A binder for this site on a bacterial VOC domain-containing protein has a mixed surface to satisfy. Its helices and loops put acidic and basic side chains right beside hydrophobic ones, so covering the greasy parts also means finding partners for nearby charges. The binder here is a nanobody, numbered sequentially along its chain. Every structure and binding effect below is a computational prediction, with no experimental measurement behind it.

The target: MNVQGFHHVAIQARDIERVTAFYRDLLGFPELARHPRPDGTLRSIWVGVPGGGFLAIEASSGEPEGRPFRHEHPGLLLLAFRIARSERDSVVSELTQAGVTLEHQTKWTVYVRDPEGNRVALSHHPED

The starting nanobody: QVQLVESGGGSVQAGGSLRLSCVASGDTDSINLFGWFRQAPGKEREGVAALNTRSGSTYYADSVKGRFTVSLDNAKNTVYLQMNSLKPEDTALYYCAALVGRSYLYLNPSIYDYWGQGTQVTVSA

This is the structural model for those sequences.
């Protein structure tokens, strides 16, 4: 078996345009495709991830859970994207100027949330 | 730097239409977002519509979706707000704003660097 990497990750969103804007317009992920339904409304938008694969942002009418993220809940914990160590300070500055709350930081990693509340990280681990 | 000048405000009866214009001058090639905001007396300034100059994507407040359209004429450095099916609750001072940096918080006034003087829109019952 020769797995060659991520093909894609899919997330669900009530407002796929707003969630797409976070990844496309702030993080700079190129828009690859839009997939309409027969009635002309959007079913999904795909954005490319630097280094390979894509993120599929899928429309959902479901209600969000009434609870915030907790480390003790088994399941997908976060989406982490690579950054260069040399860009750490500019990334933090850009996120702050864009009005994004930095929830947590470690030596290597900055943690934020997308508009649906999914935990997103930008990491240069293991570079010091 | 960037200067913004709004025009096209006025008085109209409910159900009517108005088209606002915002002419940008100065370092206009650096602008990544245009936003339209409004402020009624005694209320906080709120986001109405926004346009990303790079992707052409548009964003609207729920209260105006389907009635308002934002557009850009790059040749004239002019952003428009077409306001249809106007309601008395649309009465406000309307502002054009611009952002040079990046964000996804298109309807949040605190991210915008440059602001126009405002143009009054009054909708009578």
């Amino acid at each position: 078996m020769n797995v060659q990497g991520f093909h894609h990750v899919a997330i669900q969103a009530r407002d796929i345009e707003r969630v797409t804007a976070f990844y496309r317009d702030l993080l700079g992920f190129p828009e690859l495709a839009r997939h309409p339904r027969p009635d002309g409304t959007l079913r999904s938008i795909w954005v490319g991830v630097p280094g390979g694969g894509f993120l599929a942002i899928e429309a959902s009418s479901g209600e969000p859970e009434g609870r915030p993220f907790r480390h003790e809940h088994p399941g997908l914990l976060l989406l982490a994207f690579r950054i260069a160590r040399s860009e750490r300070d500019s990334v933090v500055s850009e996120l702050t100027q864009a009005g994004v709350t930095l929830e947590h930081q470690t030596k290597w990693t900055v943690y934020v949330r997308d508009p649906e509340g999914n935990r997103v990280a930008l990491s240069h681990h293991p570079e010091d | 730097q960037v200067q913004l000048v709004e025009s096209g405000g006025g008085s109209v009866q409910a159900g009517g239409s108005l088209r606002l214009s915002c002419v940008a001058s100065g370092d206009t090639d650096s602008i990544n977002l245009f936003g339209w905001f409004r402020q009624a007396p005694g209320k906080e300034r709120e986001g109405v519509a926004a346009l990303n100059t790079r992707s052409g994507s548009t964003y609207y407040a729920d209260s105006v979706k389907g009635r308002f359209t934002v557009s850009l004429d790059n040749a004239k450095n002019t952003v428009y707000l077409q306001m249809n099916s106007l309601k008395p609750e649309d009465t406000a001072l309307y502002y054009c704003a611009a952002l040079v940096g990046r964000s996804y918080l298109y309807l949040n006034p605190s991210i915008y660097d440059y602001w126009g003087q405002g143009t009054q829109v009054t909708v009578s019952a």

Each candidate is compared with the working design, the best so far. Swaps always refer to the nanobody.

Problem: What does p.Ser57Asp do in CDR2?

Solution: It gives a predicted loss. Ser57 hydrogen-bonds to the target's Arg24, and aspartate might seem a natural partner for arginine. Yet the candidate has no reliable pose, so the cause is unclear.

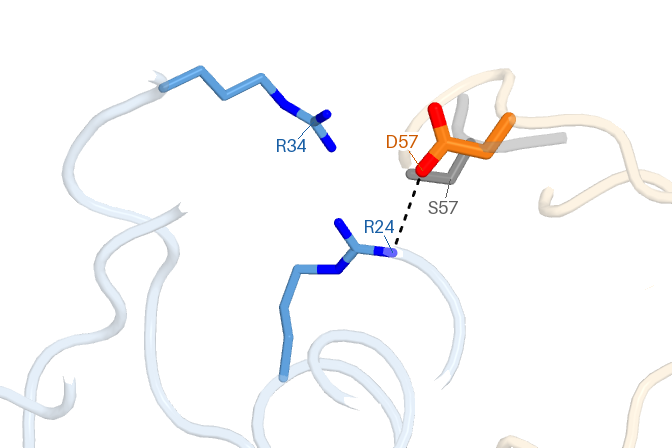
p.Ser57Asp near the target's Arg24 and Arg34, with the old side chain gray, the new one orange and target residues blue. Each close-up shows one of several predicted models, with close polar atoms joined by dashes; the text counts only contacts that most of the models share.

Problem: How does p.Tyr106Asn fare in CDR3?

Solution: The candidate is expected to be a weaker binder. Tyr106 rests against the target's Ala21 and Asp25 and hydrogen-bonds to the latter. Asparagine leaves the pose uncertain, perhaps because it lacks the ring's reach.

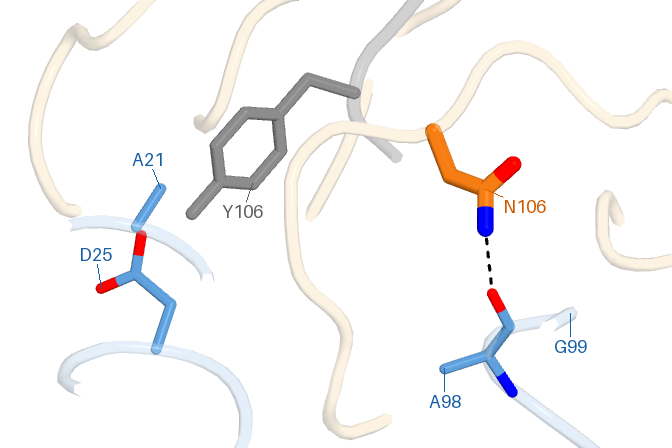
p.Tyr106Asn with target residues Ala21, Asp25, Ala98 and Gly99.

Problem: What about p.Asn32Tyr + p.Thr53Arg + p.Ser103Gly, one swap in each CDR?

Solution: Together they bring a predicted loss. The binder's Asn32 and Thr53 have no lasting target contact, while Ser103 lies against the target's Ala98 and hydrogen-bonds to its backbone. No dependable pose emerges, and no single swap can be blamed.

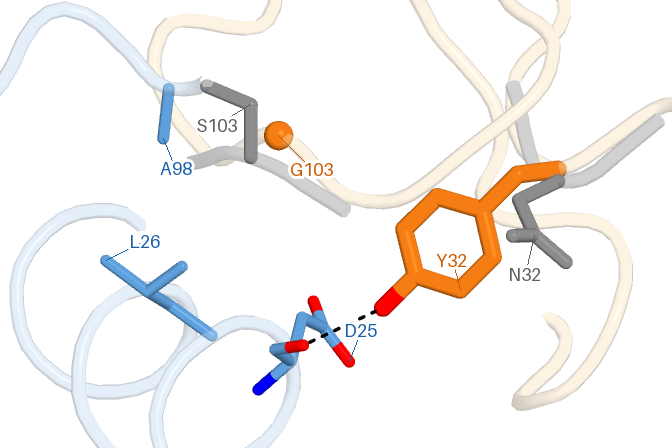
p.Ser103Gly and p.Asn32Tyr with target residues Asp25, Leu26 and Ala98.

Problem: What follows from p.Tyr106Thr?

Solution: Weaker binding is expected, with the pose in doubt. Threonine keeps a hydroxyl but holds it close to the backbone, probably too far from the target's Asp25.

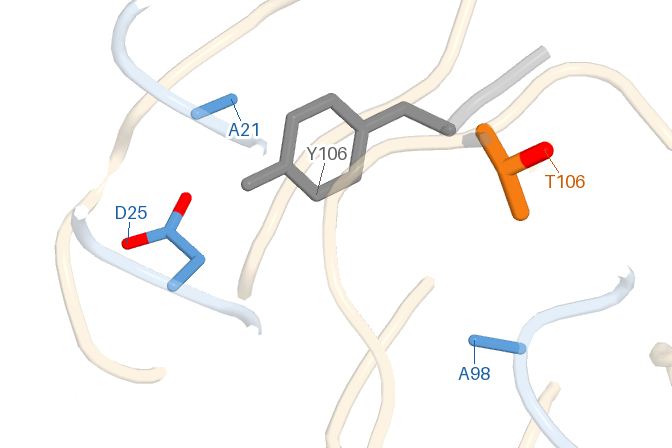
p.Tyr106Thr with target residues Ala21, Asp25 and Ala98.

Problem: How does CDR3 respond to p.Arg102Ile?

Solution: With a predicted loss. Arg102 hydrogen-bonds to the backbone of the target's Asp25. Isoleucine's side chain cannot donate such a bond, which may be why the modelled complex is unsettled.

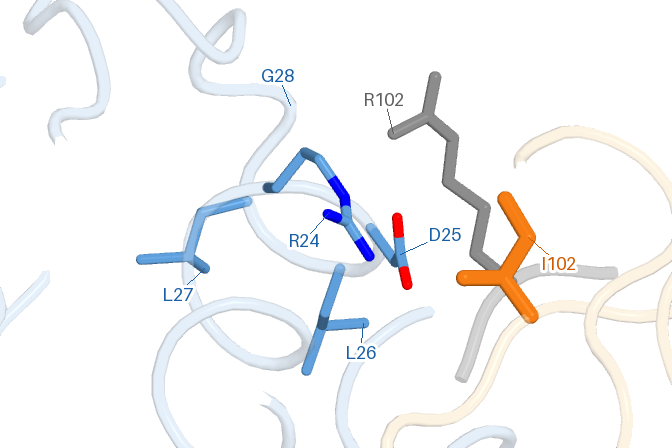
p.Arg102Ile beside the target stretch from Arg24 to Gly28.

Problem: Where does p.Tyr106Ser lead?

Solution: To a predicted loss, with no trustworthy pose. Three small polar replacements now suggest that hydrogen bonding alone cannot stand in for a ring that also covers the target's Ala21.

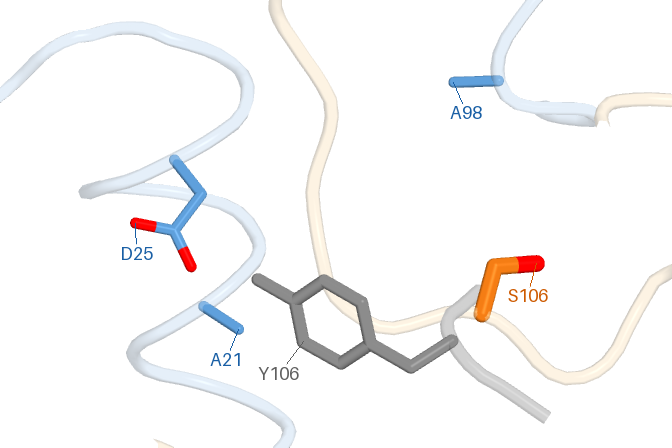
p.Tyr106Ser with target residues Ala21, Asp25 and Ala98.

Problem: What happens with p.Ser103Gly + p.Tyr106Phe + p.Ile111Thr, all in CDR3?

Solution: This candidate is expected to bind more weakly, and its placement is uncertain. Phenylalanine keeps the ring but drops the hydroxyl available to the target's Asp25. Ser103's side chain also goes, as does Ile111, which grazes the target's Gln97, Ala98 and Gly99, so the hydroxyl's worth is not isolated.

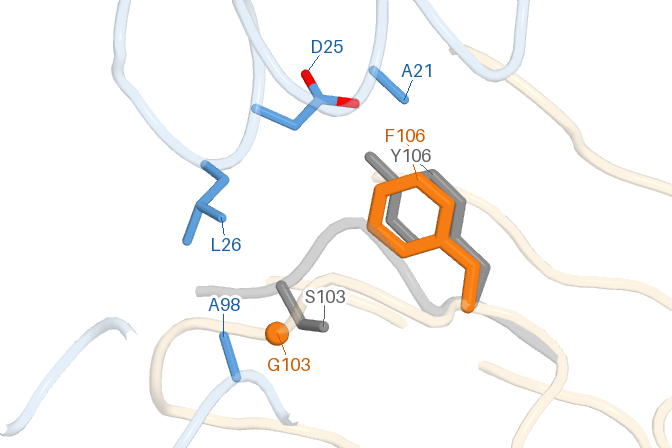
p.Tyr106Phe and p.Ser103Gly with target residues Ala21, Asp25, Leu26 and Ala98.

Problem: And p.Arg102Asn?

Solution: The result is a predicted loss, without a credible pose. Asparagine can donate hydrogen bonds, but like isoleucine it is shorter than arginine and uncharged. Reaching the target's Asp25 backbone may take length, charge or both.

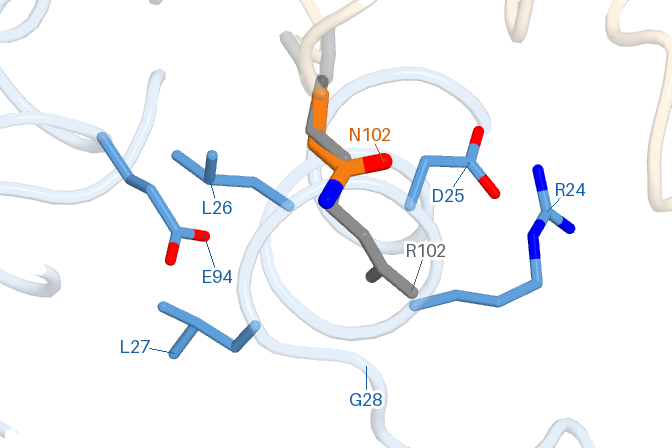
p.Arg102Asn with target residues Arg24 to Gly28 and Glu94.

Problem: What comes of p.Asn52Glu + p.Ser103Thr + p.Leu105Phe?

Solution: A weaker binder is expected. In CDR2, Asn52 brushes the target's Asp25, which could repel a glutamate. In CDR3, Ser103 and Leu105 sit against the target's Ala98 and Gly99, and both grow bulkier. With the pose unresolved, these remain guesses, and the starting sequence is still the working design.

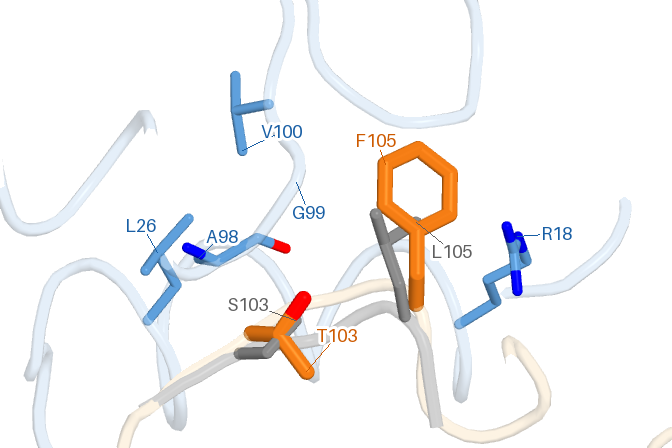
p.Leu105Phe and p.Ser103Thr with target residues Arg18, Leu26, Ala98, Gly99 and Val100.

Problem: What does p.Ser55Tyr do in CDR2?

Solution: It gives a predicted gain and enters the working design. Ser55 only skims the target's Arg24 and Asp25, whereas tyrosine lies against Arg24 and Glu31. A ring offers a broad face to these long side chains, a likely source of the benefit.

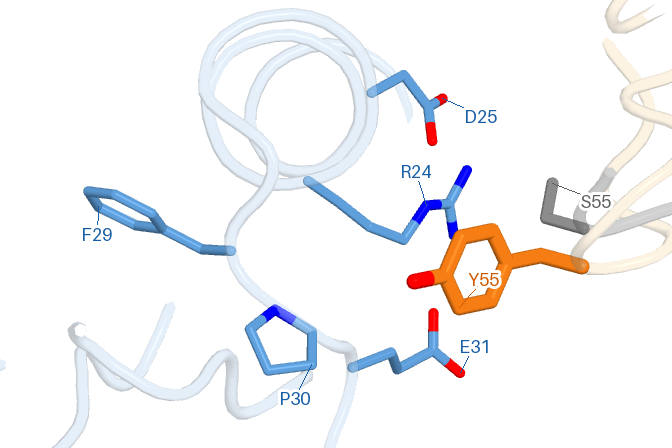
p.Ser55Tyr with target residues Arg24, Asp25, Phe29, Pro30 and Glu31.

Problem: How does p.Ser57Asp behave with Tyr55 in place?

Solution: The predicted loss is large. Ser57 now hydrogen-bonds to both Arg24 and Arg34 of the target, yet aspartate again yields no reliable pose. The position may need a small neutral hydroxyl more than a complementary charge.

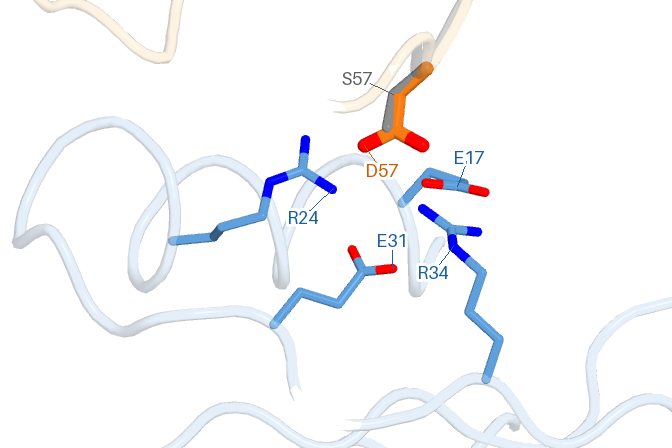
p.Ser57Asp with target residues Glu17, Arg24, Glu31 and Arg34.

Problem: What is the effect of p.Tyr55Arg?

Solution: A much weaker binder is expected, with no settled pose. Arginine could in principle pair with the target's Glu31, but it removes the ring and may put positive charge against Arg24.

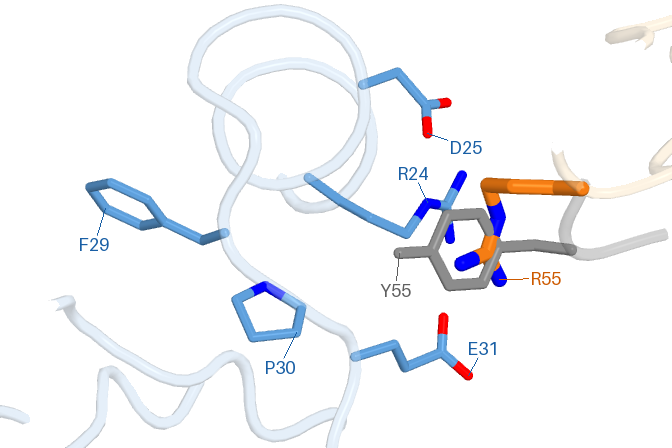
p.Tyr55Arg with target residues Arg24, Asp25, Phe29, Pro30 and Glu31.

Problem: How does CDR3 take p.Ser103Gly + p.Leu105Asp + p.Asp113Asn?

Solution: The trio is expected to be a stronger binder and is carried forward. Asp105 trades leucine's contact with the target's Gly99 for a salt bridge to Arg18. Gly103 gives up serine's hold on Ala98 and just brushes Asp25 and Leu26, while position 113 has no lasting contact before or after.

Elsewhere, the binder's Arg102 gains a salt bridge to Glu94, and its Tyr59 loses a hydrogen bond to Arg24 but touches and hydrogen-bonds to Asp15. The new charge pairs plausibly help, though no swap earns sole credit. Gly103 also appears in two losing combinations, so its own effect is unknown.

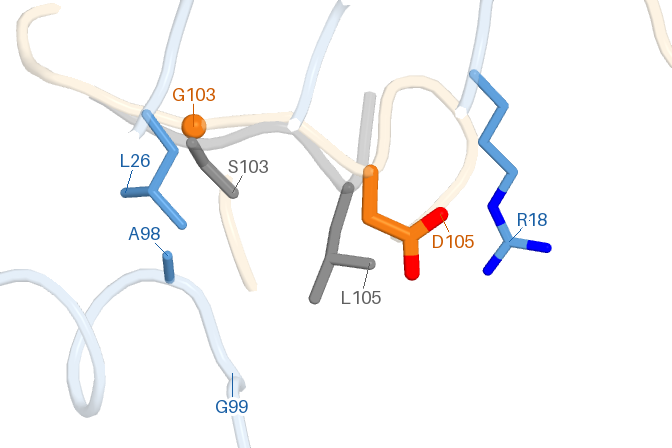
p.Ser103Gly and p.Leu105Asp with target residues Arg18, Leu26, Ala98 and Gly99.

Problem: What does p.Thr58Tyr change in CDR2?

Solution: It brings a predicted loss. Thr58 lightly touches the target's Glu17, and tyrosine finds no consistent partner. So faint a contact hardly explains the result.

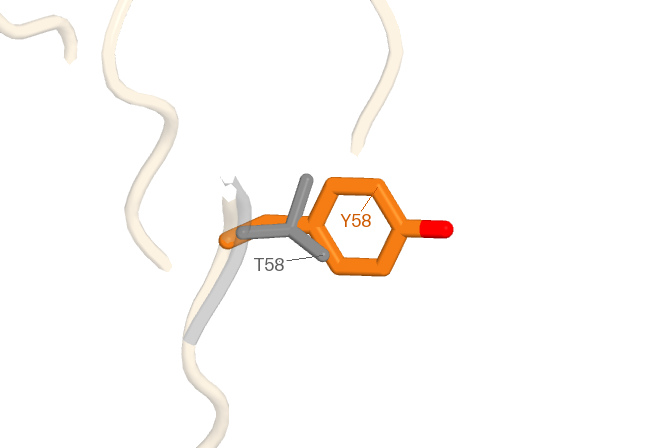
p.Thr58Tyr, with no target residue close enough to be drawn.

Problem: What about its neighbor, with p.Tyr59Ala?

Solution: This is a predicted gain, and Ala59 joins the working design. Tyr59 hydrogen-bonds to the target's Asp15 and leans on Asp15 and Arg18. Alanine keeps none of this, and the binder's Ser57 also loses its bond to Arg34. The contacts do not explain the improvement.

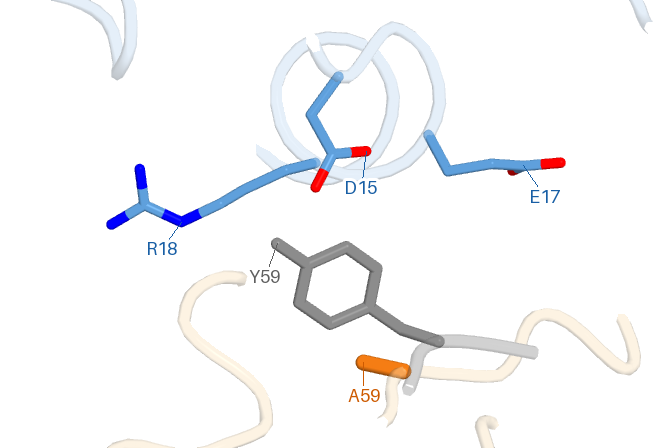
p.Tyr59Ala with target residues Asp15, Glu17 and Arg18.

Problem: What results from p.Tyr55Glu + p.Tyr104Val + p.Ile111Leu?

Solution: A large predicted loss, with no dependable pose. Tyr55 rests on the target's Arg24, and Ile111 on Ala98. In CDR3, Tyr104 nestles among the target's Ala21, Phe22, Leu26, Val100 and Pro115. Valine probably underfills that hydrophobic patch, but the three effects cannot be separated.

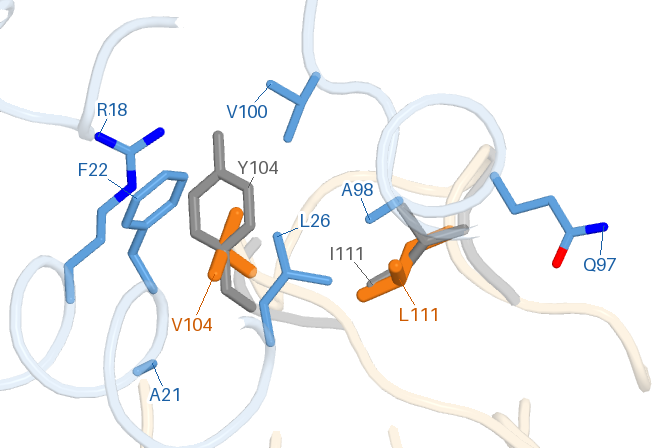
p.Tyr104Val and p.Ile111Leu with target residues including Ala21, Phe22, Leu26, Ala98 and Val100.

The best design overall carries p.Ser55Tyr + p.Tyr59Ala + p.Ser103Gly + p.Leu105Asp + p.Asp113Asn. It is expected to be a far stronger binder than the start, and its interface is modelled with confidence.

Its sequence: QVQLVESGGGSVQAGGSLRLSCVASGDTDSINLFGWFRQAPGKEREGVAALNTRYGSTAYADSVKGRFTVSLDNAKNTVYLQMNSLKPEDTALYYCAALVGRGYDYLNPSIYNYWGQGTQVTVSA

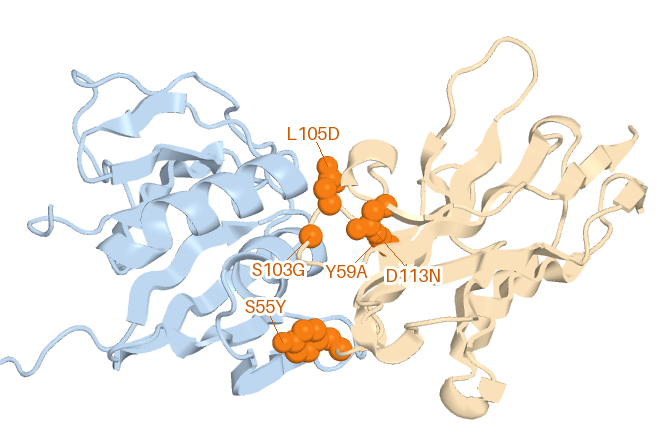
The final complex, with the target pale blue, the binder pale orange and side chains that differ from the start as orange spheres.

The predictions favor an aromatic center with polar partners around it. The binder's Tyr104 covers the hydrophobic patch around the target's Phe22 and Leu26, and Tyr106 lies on Ala21 while hydrogen-bonding to Arg24 and Asp25. A long cation at 102 reaches the target's Leu26 backbone and Glu94, an acid at 105 meets Arg18, and hydrophobic Ile111 rests on Ala98. In CDR2, the models favor a ring at 55 and a small hydroxyl at 57, both against the target's Arg24, with Asn52 bonding to Asp25 and alanine preferred to tyrosine at 59.

They disfavor small polar residues at binder position 106, shorter neutral ones at 102, arginine at 55, aspartate at 57 and tyrosine at 58. Evidence for positions 52, 104, 105 and 111 is softer, resting on modelled contacts and combined swaps.